Residue replacements in a minibinder against protocatechuate 3,4-dioxygenase

The target is the protocatechuate 3,4-dioxygenase beta subunit from Alphaproteobacteria.

Target sequence: MISPRSLMAAAAAVATLHTAPAIAQSSGACVATETMRSGANNYVPNAPIIENLGTGWTLTGIVREAGTCAPLANVRVQVWSATDRGGEREPSNHGSVLTDAKGRYTMEISEVRPSFGQPHVHIAFVDPNYQTLFLRSVLGSDDREGMTVDFVVQPMANSDAQPSG

Starting binder sequence: MTLLEALKEKLSDLDNEDLQDFLAKVKRAKKRAGGEERAILDELQQAAEESVRRNQAEDERYFGPQ

Predicted starting complex, target first:
């Protein structure tokens, strides 16, 4: 009889040949998006809710809860990038938007510029009911007009049932 | 402002993905460099590494120590 560990090792080897995140993205189980450590660089807490960071490039996506796949309405998504106004530390390059009733956020941005290598945007989800998530999304050649970044956030383990000091 | 000073200032604005890419390029360039060119590349490497450490210190609030 084959042990579970031997079966898991074989499955892992096959899975590495097909390391498509689509498995995590396509399932009804909605697996939390892995945070990116460098996605947090130049983060400024509590960036103001604004209409936009400029025009010409559209960042949009849907925020969902891990496990349930439920879209999260009225949650804050913070965005920053280098633009024609300066680098990632430029205060006017930081802003937040709220998701709508269907969990969709939309942030218009001026020309996203590379700081050095590839042009990219930072996304932060920082909410007391969820584990913090930082993303660094790199623009490809097909992202000239905008980008869609959906993500799934993990609820905090126990924010209401087990008080701890 | 010199070109070297301008590059050092820009390095302080990069995130760690860009800094690691920059450091990889410096390492490759140092393989061919000698004398004064190597000394300049050493200065840029040091400045980039300082920026990496600053970014790491700032993000430890969310991820813990590296």
């Amino acid at each position: 009889m084959i042990s579970p560990r031997s079966l898991m090792a074989a499955a892992a080897a096959v899975a590495t040949l097909h390391t498509a995140p689509a498995i995590a993205q396509s399932s009804g189980a909605c697996v939390a998006t892995e945070t990116m450590r460098s996605g947090a660089n130049n983060y400024v807490p509590n960036a103001p809710i604004i209409e936009n960071l400029g025009t010409g490039w559209t960042l949009t996506g849907i925020v969902r809860e891990a496990g349930t796949c439920a879209p999260l309405a009225n949650v804050r998504v913070q965005v920053w990038s280098a633009t024609d106004r300066g680098g990632e530390r430029e205060p006017s390059n930081h802003g937040s938007v709220l998701t709508d009733a269907k969990g969709r956020y939309t942030m218009e941005i001026s020309e996203v510029r590379p700081s050095f290598g590839q042009p990219h945007v930072h996304i932060a989800f920082v909410d007391p009911n969820y584990q913090t998530l930082f993303l660094r999304s790199v623009l490809g050649s097909d992202d000239r007009e905008g980008m869609t970044v959906d993500f799934v956030v993990q609820p905090m383990a126990n924010s209401d049932a087990q008080p701890s000091g | 402002m010199t070109l070297l000073e301008a590059l050092k200032e820009k390095l302080s604005d990069l995130d760690n993905e860009d800094l690691q890419d920059f450091l990889a390029k410096v390492k490759r360039a140092k393989k061919r460099a000698g004398g004064e060119e190597r000394a300049i590349l050493d200065e840029l490497q040091q400045a980039a590494e300082e920026s990496v450490r600053r970014n790491q210190a700032e993000d430890e609030r969310y991820f813990g120590p590296q």

All structures and effects described here are predictions from a model, and none has been checked by experiment.

The first mutant carries L14S. In the starting design, which serves as the current lead, loop residue L14 rests against the target's S115 and F116. Which is predicted to bind more tightly, the mutant or the lead?

Result: The mutant, which becomes the current lead. S14 only grazes the target. The binder's K10 and L11 take over from D21 and K25 against target F116, and its E17 gains a salt bridge to target R136. A smaller loop residue may let the first helix settle against F116.

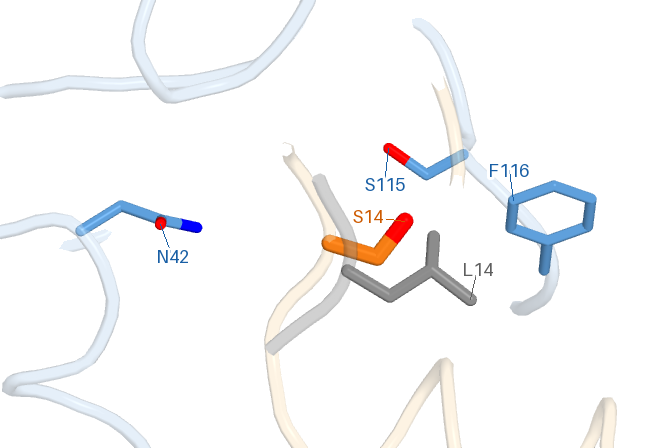
L14S near target N42, S115 and F116, with the old side chain gray, the new one orange and target residues blue. These views use one predicted model apiece and draw its polar contacts as dashes; only those that persist from model to model count as bonds in the text.

A57K changes a residue in the binder's third helix that has no stable contact with the target. Is it likely to harm binding?

Result: No, it is predicted to help, and it joins the current lead. K57 makes no lasting contact either, so the contacts do not explain the gain.

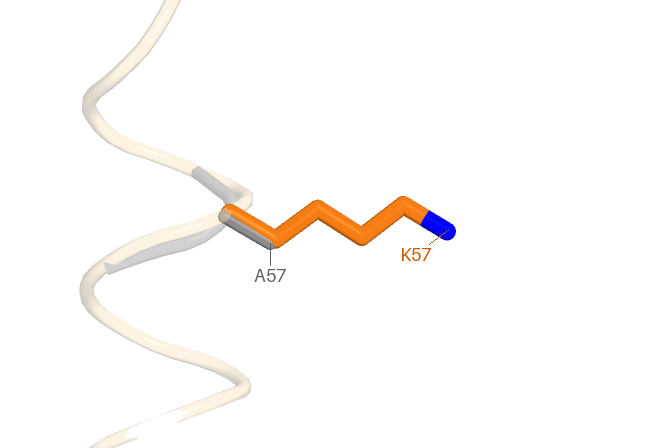
A57K, with no target residue close enough to be drawn.

F22Y adds a hydroxyl to a ring in the binder's second helix that lies against target F116. Should this replacement be avoided?

Result: Yes, on its own it lowers predicted binding, and the lead is unchanged. Y22 still meets F116, leaving the cause unclear.

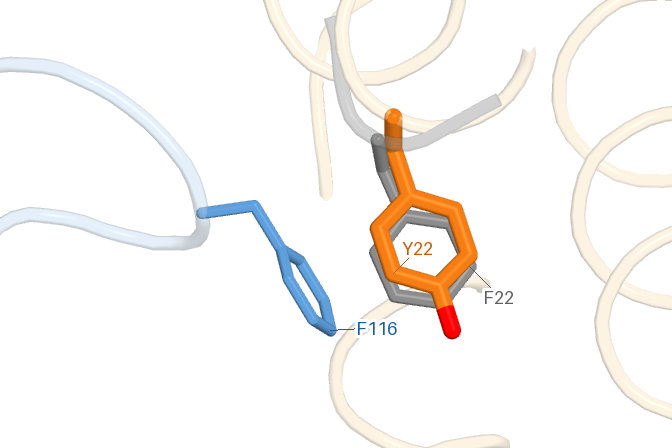
F22Y beside target F116.

E58P replaces a glutamate in the binder's third helix that forms a salt bridge with target R89. Would skipping this mutant mean missing a better binder?

Result: No, predicted binding declines sharply, and the mutant is set aside. The model finds no reliable placement for it. Proline removes the charge and cannot donate a backbone hydrogen bond, so it may disrupt both the salt bridge and the helix.

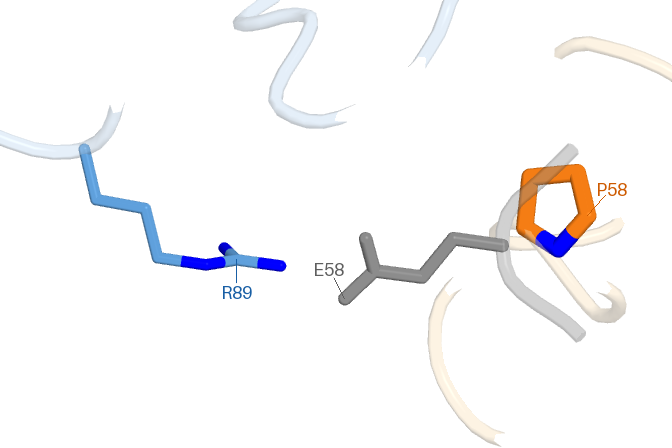
E58P laid onto the earlier design's pose, with target R89.

The next mutant is D13E+E17V+D21A+F22Y. In the binder's first helix, D13 hydrogen bonds to the backbone of target G87, E88 and R89. In its second, E17 hydrogen bonds to target S38 and lies against R136, D21 has no steady partner, and F22 touches target F116. What happens to binding with this set?

Result: It is predicted to improve, and all four replacements enter the current lead. E13 holds the same target loop, V17 keeps the contact with R136 but not S38, A21 skims F116, and Y22 stays against it. Valine may suit the hydrocarbon part of R136, but no single replacement can be credited. A replacement that is unfavorable alone, like F22Y, can still be part of a favorable set.

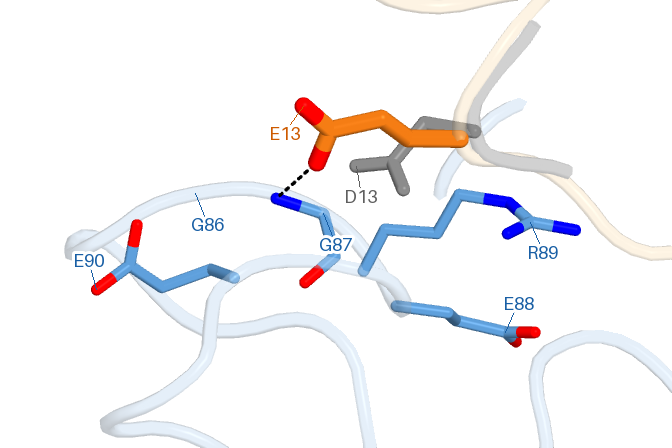
D13E beside target residues G86 to E90.

F63W enlarges a ring in the binder's third helix. F63 nestles among target T35, M36, R37 and F134, and its backbone hydrogen bonds to R37. How does binding change when the binder carries tryptophan here?

Result: It probably deteriorates greatly, so F63 stays. W63 keeps only T35 and F134, and the binder's D59 and G64 lose their bonds to target R37. The larger ring seems to fit poorly and to dislodge its neighbors.

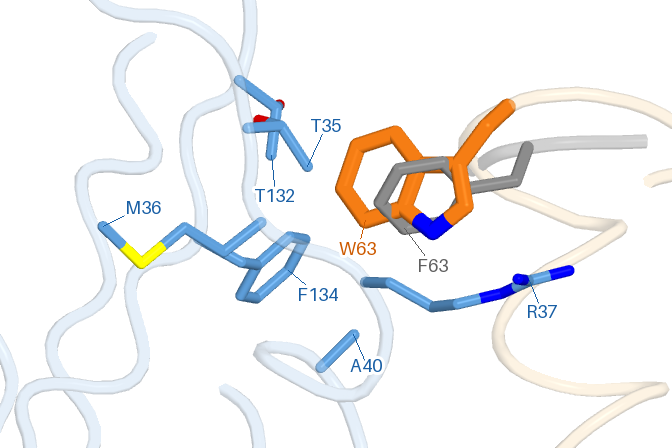
F63W among target T35, M36, R37 and F134.

In L11F+E13Y+R54Y+P65L, the binder residues replaced are L11, against target F116; E13, on the target's G87 to R89 loop; R54, beside the like-charged target R89; and P65, which brushes target R37. Does this mutant or the current lead bind more tightly in the model?

Result: The lead is predicted to, by a wide margin, and is retained. The mutant has no dependable bound arrangement. Several bulkier side chains may crowd the interface, though their effects cannot be separated.

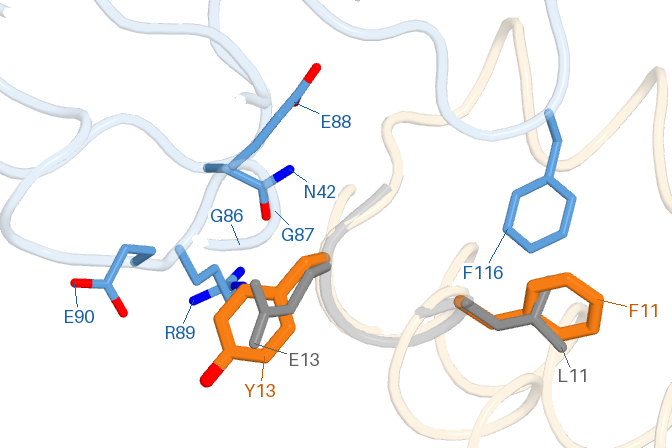
L11F+E13Y laid onto the earlier design's pose, with target N42, G86 to E90 and F116.

F63L puts a smaller, aliphatic side chain where the binder's ring meets target T35, M36, R37 and F134. Is binding likely to suffer?

Result: Yes, it is predicted to weaken, and the lead stands. L63 reaches R37 and F134 but not T35 or M36, while contacts elsewhere are both gained and lost. Leucine probably fills this site less completely.

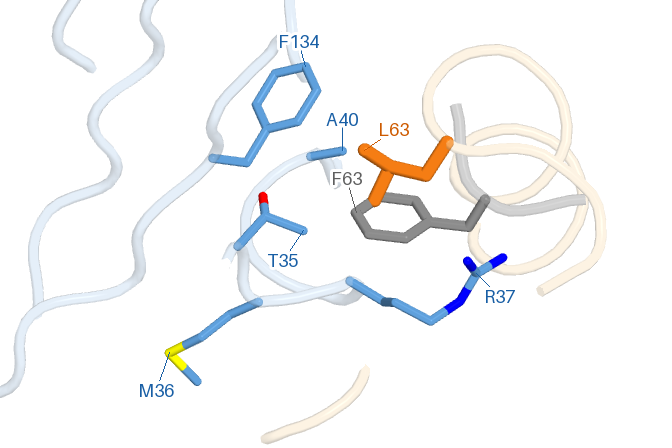
F63L among target T35, M36, R37 and F134.

N55S shortens a side chain in the binder's third helix that leans on target N41. Is this a replacement to avoid?

Result: Yes, predicted binding drops steeply, so N55 is kept. S55 hardly reaches N41. The binder's E13 and S14 lose hydrogen bonds to target G87, E88 and N42, although new ones link its S12 to target R89 and its E13 to N41. Asparagine may help keep this stretch of the binder aligned.

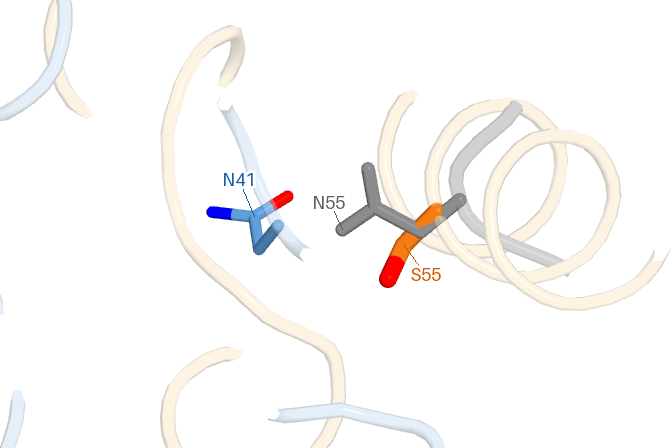
N55S beside target N41, with the old binder laid onto the new pose.

E13H+N55A+E58L+P65A alters the binder's contacts with the target's G87 to R89 loop and N41, its salt bridge to R89, and its light touch on R37, respectively. Would dropping this mutant from a panel forfeit a better binder?

Result: No, it is predicted to bind far more weakly and is not kept. The model cannot place it with confidence. Losing N55 and E58 is a plausible cause, given the single replacements there, but the other changes may contribute.

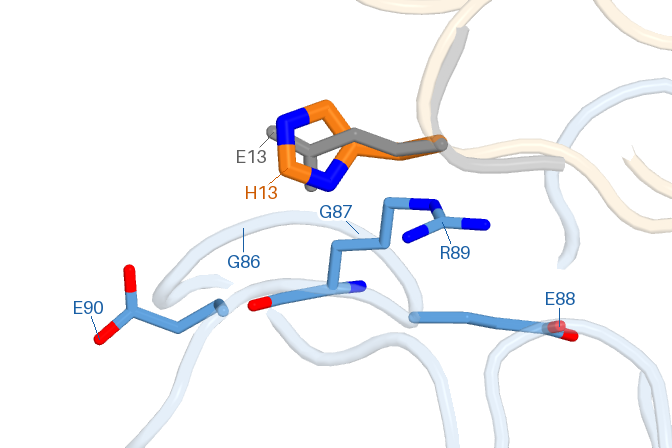
E13H laid onto the earlier design's pose, with target G86 to E90.

D18E lengthens an acidic side chain in the binder's second helix that touches target F116 and forms a salt bridge with R136. What does this do to binding?

Result: Predicted binding gets much weaker, and D18 stays. E18 keeps both contacts and adds a hydrogen bond to the F116 backbone. However, the binder's S14 loses target N42 and F116, and its E13 trades a backbone bond with target E88 for one with N42. The extra length appears to displace the nearby binder loop.

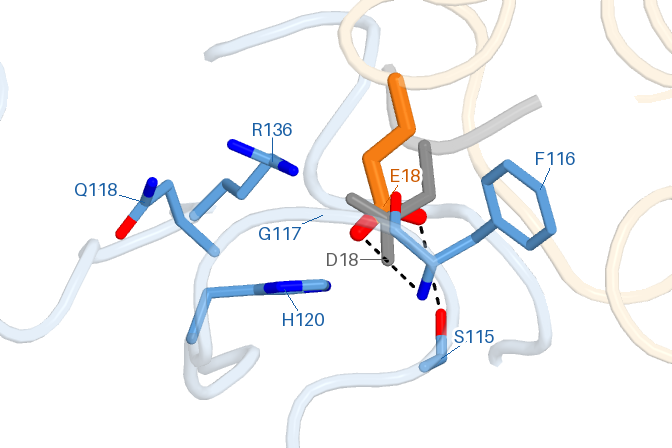
D18E near target S115 to Q118, H120 and R136.

E13N+S14L+V17S+N55R acts across the interface. Binder E13 holds the target's G87 to R89 loop, S14 meets target N42 and F116, V17 lies on target R136, and N55 touches target N41. How does binding fare with these replacements?

Result: It probably deteriorates severely, and the lead is unchanged. The binder shifts, L14 and S17 find no stable partners, and N13 and R55 merely brush the target. Binder L11 also leaves target F116. The combination seems to loosen several footholds at once.

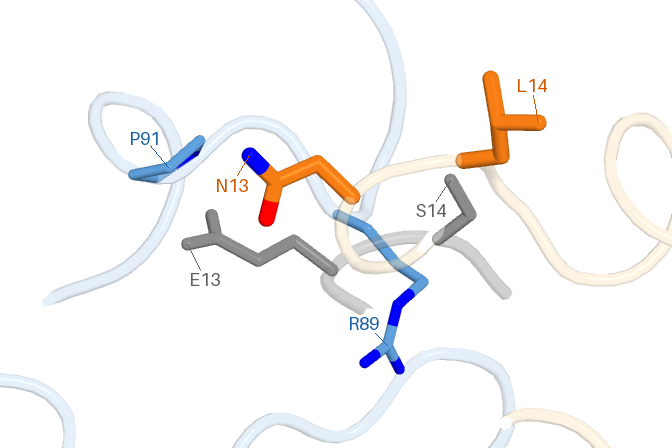
E13N+S14L with target R89 and P91, the old binder laid onto the new pose.

E13D restores the binder's original aspartate. E13 lies against target G87 and R89, hydrogen bonds to the G87 backbone, and pairs backbone to backbone with E88. Which is expected to bind more tightly, mutant or current lead?

Result: Neither; they look equivalent in the model, so E13 stays. D13 keeps these contacts and adds hydrogen bonds to the E88 and R89 backbone, without evident benefit. This suggests that D13E contributes little to the gain from its earlier set.

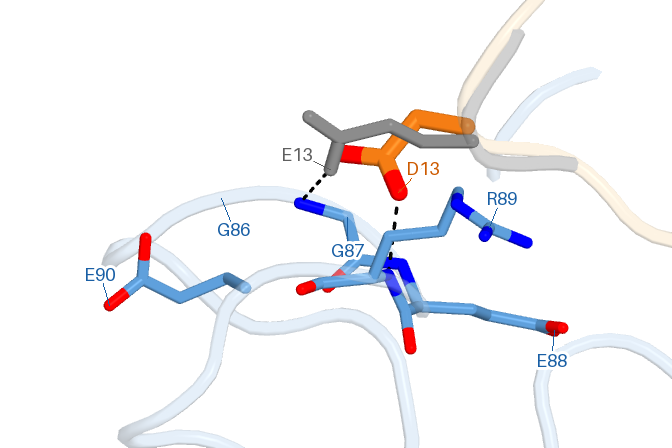
E13D beside target G86 to E90.

Consider S14W+D15K+N16T+E58D. The binder's loop residue D15 hydrogen bonds to target H120 and H122 and forms a salt bridge with R136. Binder S14 meets target N42 and F116, N16 meets target N41, and E58 pairs with target R89. Is the combination likely to be harmful?

Result: Yes, it is predicted to be very harmful and is not adopted. No convincing bound structure emerges. A positive lysine beside R136 could be repelled, and tryptophan could crowd the loop, but neither is tried alone.

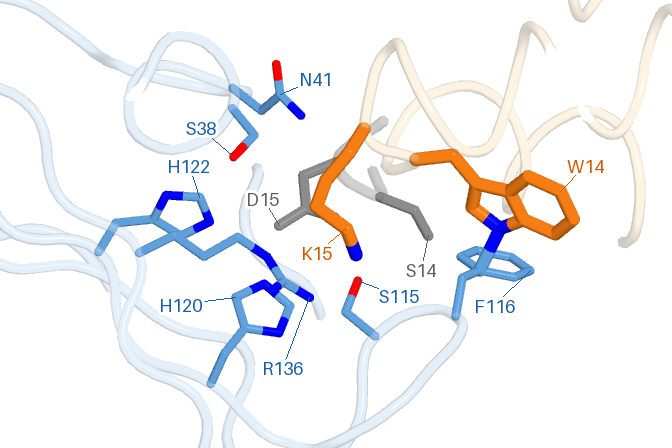
S14W+D15K near target N41, F116, H120, H122 and R136.

F63R puts a flexible, charged side chain where the binder's ring sits among target T35, M36, R37 and F134. Should it be avoided?

Result: Yes, predicted binding falls a long way, and the lead keeps F63. R63 makes no stable contact, the binder shifts, and contacts as distant as its S14 and N16 are lost. Arginine probably cannot reproduce the ring's packing and may be repelled by R37.

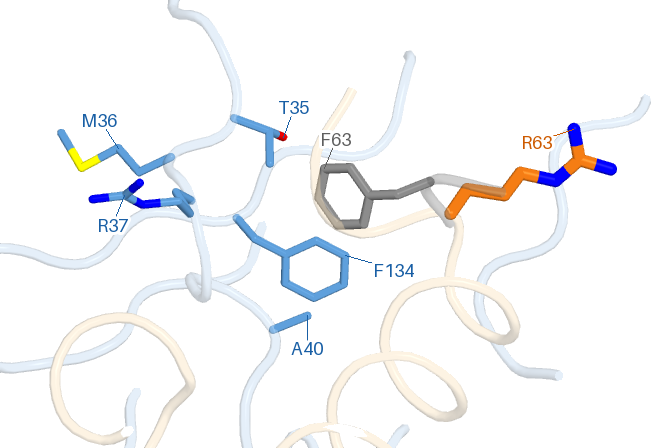
F63R with target T35, M36, R37 and F134.

E13N removes the charge from the binder residue lying along target G87, E88 and R89. Would passing over it mean missing a better binder?

Result: No, predicted binding is about the same, and E13 remains. N13 still rests on G87 and R89, keeps the backbone pairing with E88, and hydrogen bonds to the R89 backbone. Negative charge seems dispensable here, perhaps because the hydrogen bonds are to the target's backbone.

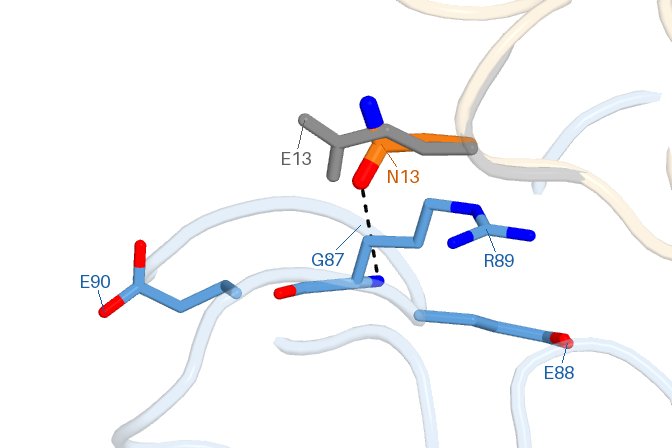
E13N beside target G87 to E90, with the old binder laid onto the new pose.

L7I+D15A+E58V+Y62K replaces binder L7, which grazes target F116; D15, bonded to target H120, H122 and R136; E58, paired with target R89; and Y62, against target Y43 and F134. What happens to binding?

Result: It is predicted to become far weaker, and the mutant is set aside. The binder sits differently, with I7 on target A10 and V14, K62 paired with target E34, and A15 and V58 just reaching target R37. Removing several anchors together probably undoes the original fit.

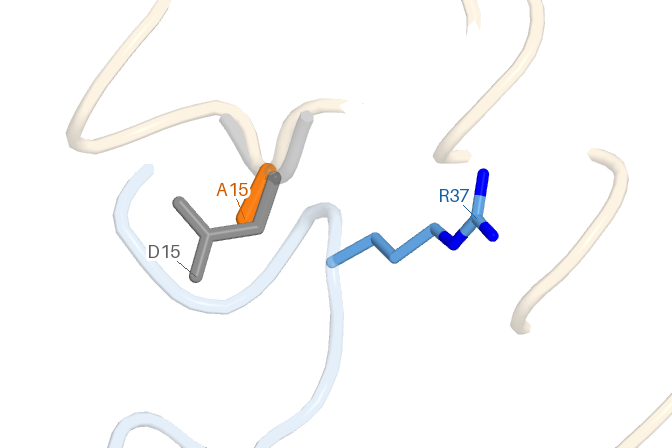
D15A with target R37, the old binder laid onto the new pose.

The best design overall carries D13E+L14S+E17V+D21A+F22Y+A57K and is predicted to bind far better than the starting design.

Final binder sequence: MTLLEALKEKLSESDNVDLQAYLAKVKRAKKRAGGEERAILDELQQAAEESVRRNQKEDERYFGPQ

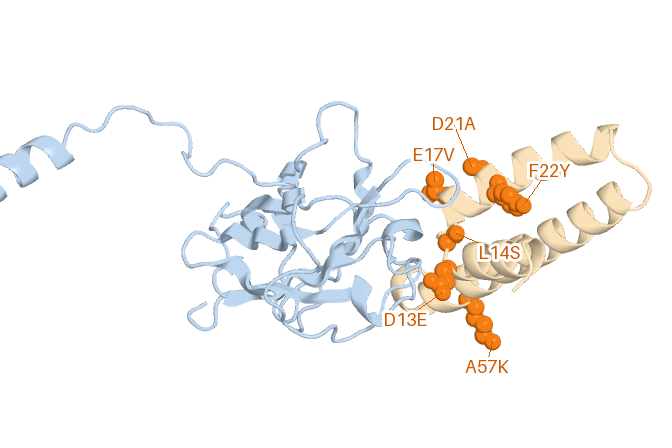
The final complex, with the target pale blue, the binder pale orange and side chains that differ from the start as orange spheres.

The predictions favor a binder with short acidic side chains at 15 and 18, both paired with target R136, with D15 also bonding to target H120 and H122. Even glutamate is costly at 18, while the case for D15 rests on its contacts and on combined replacements. Target F116 is surrounded by the binder's K10, L11, S14, D18 and Y22. Small serine is preferred to leucine at 14, and phenylalanine does better than tyrosine at 22 when compared alone.

In the binder's third helix, the predictions favor phenylalanine at 63 and asparagine at 55. Acidic E58 and D59 pair with target R89 and R37, and aromatic Y62 covers target Y43 and F134. Lysine at 57 helps for no visible reason, and position 13 in the first helix accepts glutamate, aspartate or asparagine about equally. The predictions argue against proline at 58, serine at 55, and tryptophan, leucine or arginine at 63, and against replacing several anchoring residues at once.